The target is LolA, the outer membrane lipoprotein chaperone from Helicobacter.

Here is its sequence: MKKICSFFLIFSSLFGLEINSIRADFTQSIQSQPIAYEGRFVATSPNLAKWEYTTPLKKVVYINANKVIAYEPMLSQVIIKRIEAHLDFIAILQKAKQDLKDPNLYHSKIDNITYTIQLQNNLPERIFYEDSLGEGVVITLKNVVLNQKIPKEEFVFEIPSGIDVIEE

And here is the starting nanobody: QLQLVESGGGLVQPGGSLRLSCEASGSTSGIQVMAWYRQAPGKQRELVAWILKLGQADYADSVKGRFTISRDNAKNTVYLQMNSLRPEDTAIYYCAADTLDDDDLSDHWGKGTPVTVSS

The two are predicted to dock like this:
């Protein structure tokens, strides 16, 4: 009888991050490129994200499961791409497991890509990974807000009139 | 069965330099983080530096500017260049690695290499 109660003391060390939505400012550094990208992003479980790049070029990427919409206002262009996998940015955080030696590091593997998440003050601060082309990527986060309700309208893109639409 | 083997420790005078090496062998493809830790007599083991596969690294404040971690992925080897050594750097230095295999996170430790900094 009493042996069963000891069984549950281990569960707390196996849980991932309790994150269902995130809003943040970001800097994205790609190892082969000299210029970092900056912007804002918002994501919510399941399968919704919006990445607004402001520097060096304005670009917005909307992600809804397998549908990716990239809008570049300076090119007057929208690219719509359907991929075979459902993209879920929040799953990178939710499935991450705490490092066995450093309590501020977490690791996850999604679609054969391994992510390392570094916390500061219990908030995600940096995300490190190698993309599918072998490029090292570092995403640095600032002004992080977790688990706030995000209106679904933020994830909906309406194509402006007079824009070139490329479906791939 | 990942194995980590350290080398390069020894006796050095204050202000001197040493380069530690850690060679990983066996199942190396799952390595996420390689790190150096150190433990002085009577003290808890502490992080010195860690490095990711693609070269991103971080350091304990006590060694920033004096120590440099690097890796050679072709040789599965991680280095710790230790410059401007001080007596308080005296410790056993351990190589460590974390691996992630199909959601199973495992840690691995070398046996350590002693470093003594004294006049």
């Amino acid at each position: 009888m009493k042996k069963i109660c000891s069984f549950f003391l281990i569960f707390s060390s196996l849980f991932g991050l309790e994150i269902n939505s995130i809003r943040a400012d970001f800097t994205q550094s790609i190892q082969s490129q000299p210029i970092a990208y900056e912007g804002r992003f918002v994501a919510t479980s399941p399968n919704l994200a919006k990445w607004e790049y402001t520097t060096p070029l304005k670009k917005v990427v909307y992600i809804n499961a397998n549908k990716v919409i990239a809008y570049e206002p300076m090119l007057s262009q929208v690219i719509i791409k359907r991929i075979e996998a459902h993209l879920d940015f929040i799953a990178i955080l939710q499935k991450a497991k705490q490092d066995l030696k450093d309590p501020n590091l977490y690791h996850s593997k999604i679609d054969n890509i391994t992510y390392t998440i570094q916390l500061q003050n219990n908030l995600p601060e940096r995300i490190f990974y190698e993309d599918s082309l072998g490029e090292g990527v570092v995403i640095t986060l600032k002004n992080v807000v977790l688990n706030q309700k995000i209106p679904k309208e933020e994830f909906v893109f309406e194509i402006p009139s007079g824009i070139d639409v490329i479906e791939e | 069965q990942l194995q980590l083997v350290e080398s390069g420790g020894g006796l050095v005078q204050p202000g001197g330099s040493l380069r530690l090496s850690c060679e990983a062998s066996g199942s190396t493809s799952g390595i996420q983080v390689m790190a150096w830790y150190r433990q002085a007599p009577g003290k808890q083991r502490e992080l010195v530096a860690w490095i990711l596969k693609l070269g991103q690294a971080d350091y304990a404040d006590s060694v920033k500017g004096r120590f440099t971690i690097s890796r050679d992925n072709a040789k599965n080897t991680v280095y710790l260049q230790m410059n401007s050594l001080r007596p308080e750097d005296t410790a056993i230095y351990y190589c460590a690695a974390d691996t992630l295999d199909d959601d199973d996170l495992s840690d691995h430790w070398g046996k350590g290499t002693p470093v003594t900094v004294s006049s």

Nothing here is measured in a lab; the structures and the effect of every swap are computed predictions.

We begin with His108Ser in the nanobody's CDR3, numbering sequentially along the chain. The histidine only grazes the target's Lys101. Predicted affinity decreases, so the starting sequence remains the template, our best design so far. The serine variant cannot be placed with confidence, and so faint a contact does little to explain the loss.

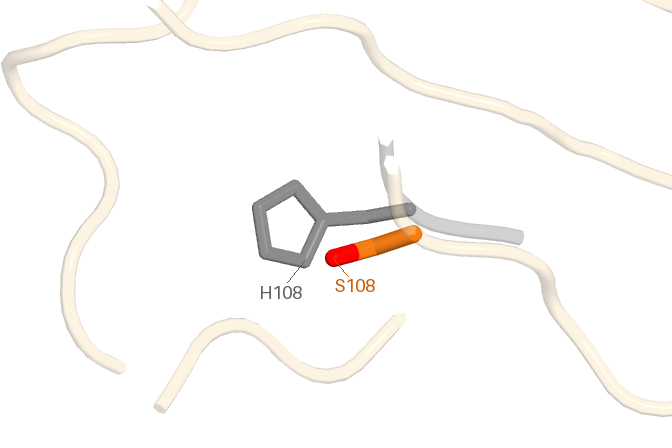
His108Ser has no target residue near enough to draw; in these close-ups, old side chains are gray, new ones orange and target residues blue. These views use one predicted model apiece and draw its polar contacts as dashes; the text follows the consensus of the predictions, so the two can differ.

The next design pairs Gln56Tyr with Ala57Thr in CDR2. Gln56 rests on the target's Phe128 and Val138, while Ala57 has no steady contact. The result is expected to be a stronger binder and becomes the template. Tyr56 keeps both partners and adds the target's Gln31, and Thr57 just brushes its Arg126. A ring plausibly covers this hydrophobic patch of strands better than an amide does, though this design cannot separate the two swaps.

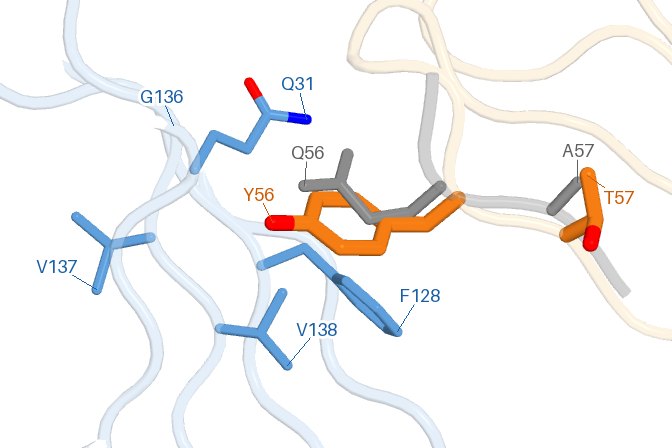
Gln56Tyr and Ala57Thr, with target residues Gln31, Phe128 and Val138.

In CDR1 we have Gln32Val, replacing a glutamine that lies against the target's Thr114. The swap is predicted to be beneficial, and we carry it forward. Val32 and its neighbour Val33 now meet the target's His107. The nanobody's Asp98 also settles against the target's Asp99 and hydrogen-bonds to the backbone of target Leu100. A compact, nonpolar side chain may let CDR1 and CDR3 both seat more closely.

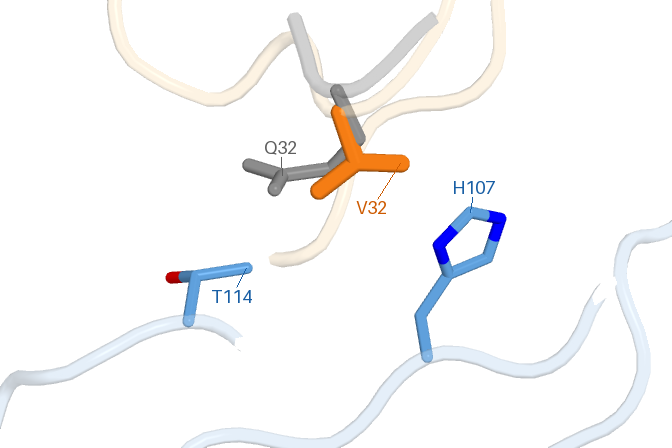
Gln32Val, beside the target's His107 and Thr114.

Now take that CDR3 aspartate, with Asp98Val. Besides its backbone hydrogen bond, it forms a salt bridge with the target's Lys101, but it also sits against the like-charged Asp99. Predicted affinity falls, and the template keeps aspartate. Valine hardly reaches Asp99, and the nanobody's Ala97 loses its backbone hydrogen bond to Lys101. The polar bonds seem to be worth more than relief from the repulsion.

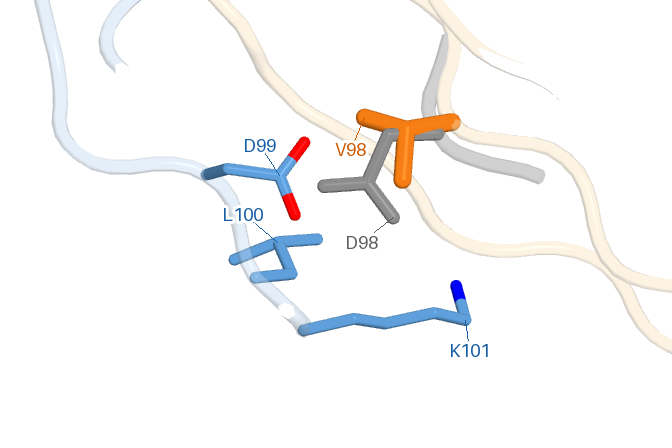
Asp98Val, with the target's Asp99, Leu100 and Lys101.

Back in CDR2, Leu54Ile changes a residue that touches the target's Tyr129 and Glu130 and makes a backbone hydrogen bond to its Gln31. This is predicted to be advantageous and joins the template. Isoleucine keeps the bond and the Glu130 contact, and trades Tyr129 for Phe128 and Gly136. Nearby, the nanobody's Tyr56 now leans on the target's Arg126 and hydrogen-bonds to it. The two side chains are isomers, so the gain probably comes from shape.

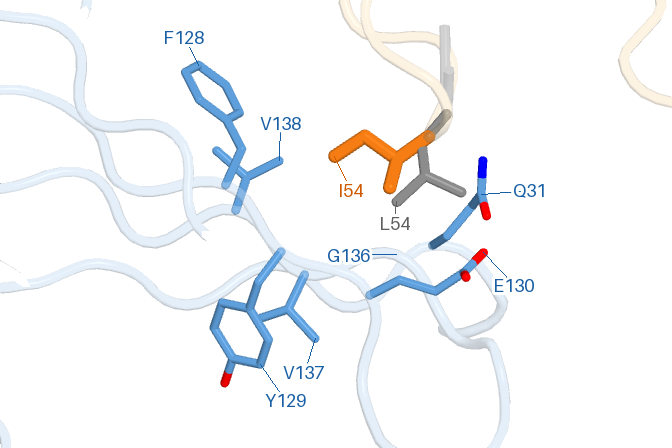
Leu54Ile, among the target's Gln31, Phe128, Tyr129, Glu130 and Gly136.

Asp98Tyr puts an aromatic ring where the CDR3 aspartate bonds to the target's Lys101 and Leu100 backbone. This design is expected to be a much weaker binder, and the template stands. There is no reliable model of its contacts. Tyrosine gives up the negative charge, and it may also be too bulky beside this target loop.

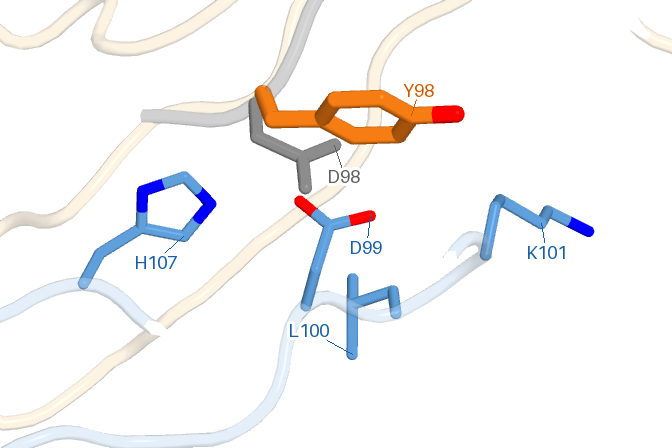
Asp98Tyr, with the target's Asp99, Leu100, Lys101 and His107.

Further along CDR3, Asp107Glu lengthens an acidic side chain that lies against the target's Leu100 and Lys101. The swap is predicted to be neutral and is not kept. Glutamate still touches Leu100 and forms a salt bridge with Lys101. That lysine already pairs with the nanobody's Asp98, so a second, more flexible partner may add little.

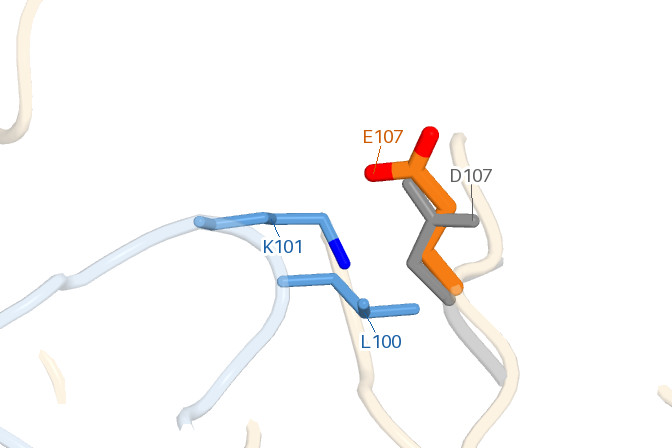
Asp107Glu, next to the target's Leu100 and Lys101.

Tyr56Leu replaces the CDR2 ring that rests on the target's Phe128 and Arg126 and hydrogen-bonds to the arginine. Predicted affinity decreases sharply, so tyrosine stays. Leucine contacts Phe128 and Val138 but not Arg126, and the nanobody's Leu105 loses touch with the target's His107. Hydrophobicity alone appears insufficient; what is missing could be the ring, the hydroxyl or both.

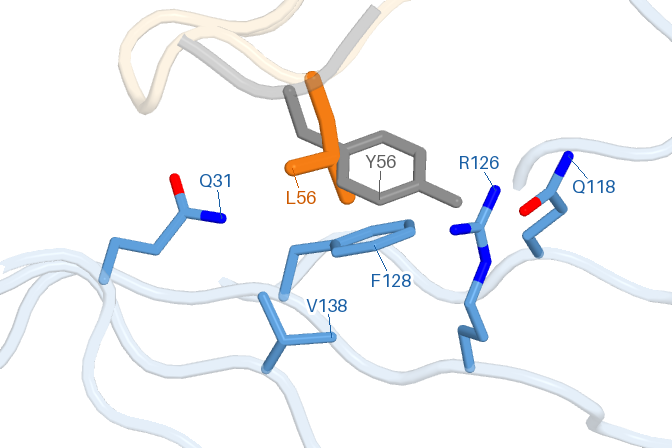
Tyr56Leu, with target residues Arg126, Phe128 and Val138.

Next come Thr28Ile in CDR1 and Tyr56Phe in CDR2. Thr28 has no steady partner, while Tyr56 engages the target's Arg126 and Phe128. The pair is predicted to be tolerated, with no gain, and the template is unchanged. Ile28 finds no steady partner either. Phe56 leaves Arg126 and spreads over the target's Gln31, Phe128, Gly136, Val137 and Val138. Among other shifts, the nanobody's Asp58 gains a salt bridge to Arg126, while its Trp50 loses a hydrogen bond to the target's Asp102. Set beside leucine, this suggests that the ring matters more than the hydroxyl, assuming Ile28 contributes little.

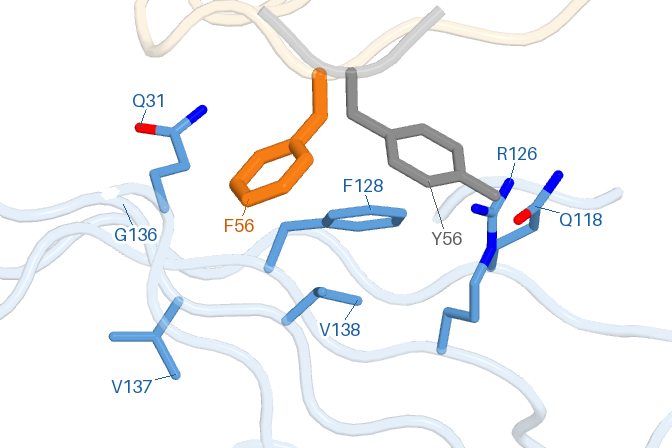
Tyr56Phe, among the target's Gln31, Arg126, Phe128, Gly136, Val137 and Val138.

Asp98Arg reverses the charge of the CDR3 residue that pairs with the target's Lys101 and sits near its Asp99. It is predicted to be deleterious, and we leave it behind. Arginine touches both residues and forms a salt bridge with Asp99, while the nanobody's Asp107 gains one with Lys101. But the nanobody's Ala96 and Ala97 both lose their hold on that lysine. The new charge pairs apparently cannot replace the original fit around it.

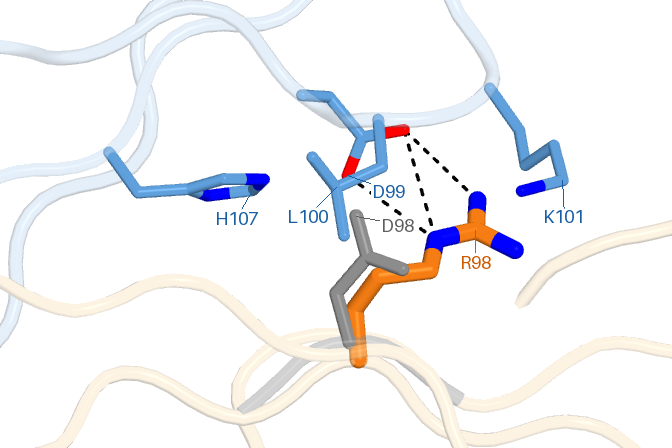
Asp98Arg, with the target's Asp99, Leu100, Lys101 and His107.

Also in CDR3, Ala96Glu places an acid where a methyl group touches the target's Lys101. The swap is predicted to be severely damaging, so the template keeps alanine. Glu96 and the nanobody's Asp107 both form salt bridges with the lysine, yet the backbone bond from Ala97 disappears, and the nanobody's Trp50 loses the target's Asp102 and Gln118. The likely trouble is space, with the larger side chain disturbing how the lysine sits.

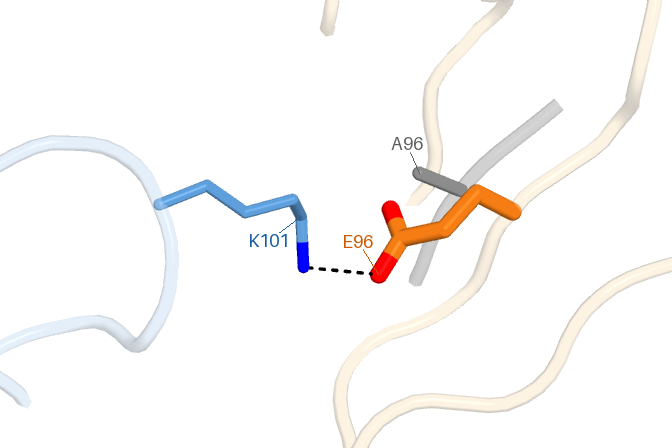
Ala96Glu, beside the target's Lys101.

Another design combines Tyr56Met in CDR2 with Asp107Tyr in CDR3. The original tyrosine contacts the target's Arg126 and Phe128, and the aspartate its Leu100 and Lys101. Predicted affinity drops steeply, and neither swap is kept. The modelled complex is too uncertain to interpret. Losing the ring at one site or the acid at the other could each be responsible.

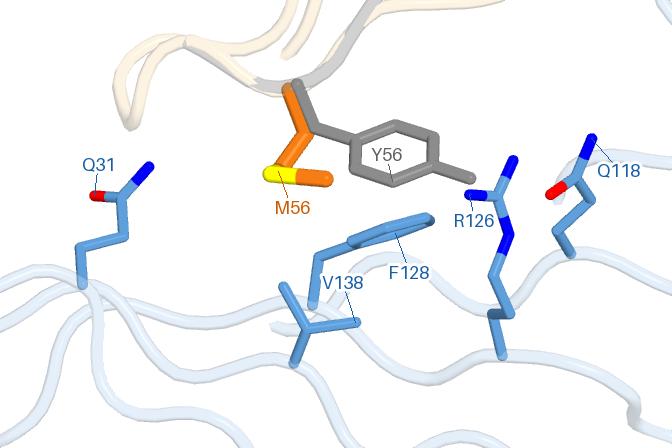
Tyr56Met, with target residues Arg126, Phe128 and Val138.

Asp107Val makes that same CDR3 position, against the target's Leu100 and Lys101, nonpolar and branched. This is expected to be a far weaker binder, and aspartate stays. Valine keeps both contacts, but over in CDR2, Trp50 loses its bond to the target's Asp102 and Tyr56 parts from the target's Arg126. The local contacts don't explain so large a loss. Since glutamate is tolerated, a negative charge near the lysine may help orient the nanobody.

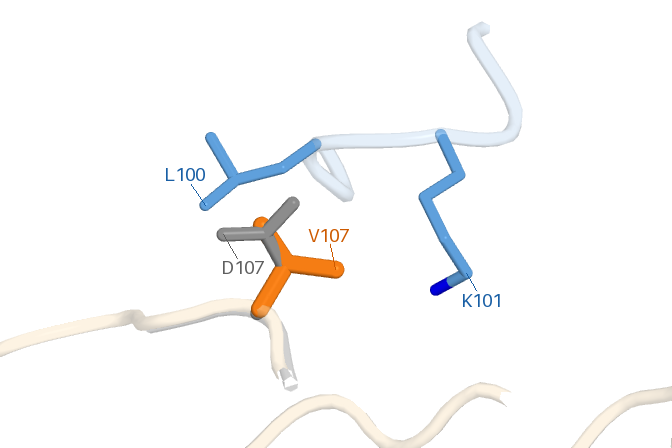
Asp107Val, next to the target's Leu100 and Lys101.

Asp103Glu extends a CDR3 residue that makes a backbone hydrogen bond to the target's Lys97. Predicted affinity is essentially unchanged, and the template stays as it is. Glutamate makes the same bond, as we might expect of a backbone contact that depends little on side-chain length.

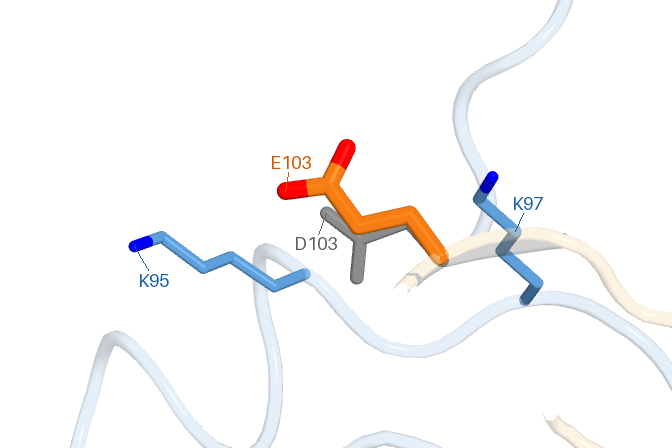
Asp103Glu, near the target's Lys95 and Lys97.

Leu100Val shortens the nanobody's own Leu100, in CDR3, which lies on the target's His107 and Ser108. The swap is predicted to be damaging and is dropped. Valine only skims His107, and the nanobody's Asp98 loses its hydrogen bond to the target backbone. Leucine's extra reach probably helps hold this stretch of CDR3 in place.

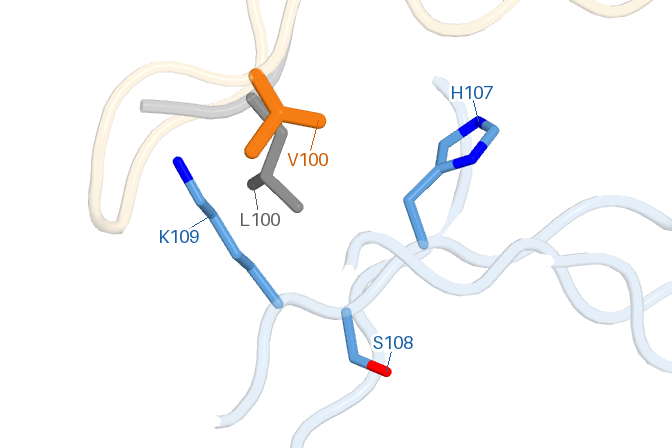
Leu100Val, with the target's His107, Ser108 and Lys109.

The best design overall therefore carries Gln32Val, Leu54Ile, Gln56Tyr and Ala57Thr. Its interface is modelled with confidence, and it is expected to be a much stronger binder than the starting nanobody.

Here is its sequence: QLQLVESGGGLVQPGGSLRLSCEASGSTSGIVVMAWYRQAPGKQRELVAWILKIGYTDYADSVKGRFTISRDNAKNTVYLQMNSLRPEDTAIYYCAADTLDDDDLSDHWGKGTPVTVSS

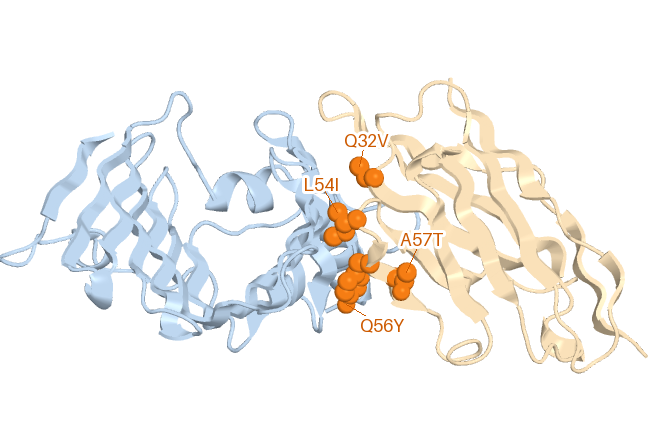
The whole final complex, with LolA pale blue, the nanobody pale orange and the side chains that differ from the start as orange spheres.

So what does LolA want from a binder? The predictions favor a close fit around the target loop bearing Lys101. On the nanobody, that means a small Ala96, the backbone bond from Ala97, aspartate at 98 and either acid at 107, with framework Tyr37 and Trp109 also against the lysine. They favor keeping histidine at 108, while either acid serves at 103.

On the target's strands, they favor an aromatic ring at nanobody position 56 and isoleucine at 54 over the target's Phe128, and valine at 32 and leucine at 100 against its His107. The nanobody's Trp50, Leu52, Lys53, Asp58 and Leu105 complete the modelled interface, though no swap tests them.

The predictions argue against losing the ring at 56, shortening 100, removing the acids at 98 or 107, or putting glutamate at 96. In these models, an added salt bridge does not pay for a disturbed fit around the target's Lys101.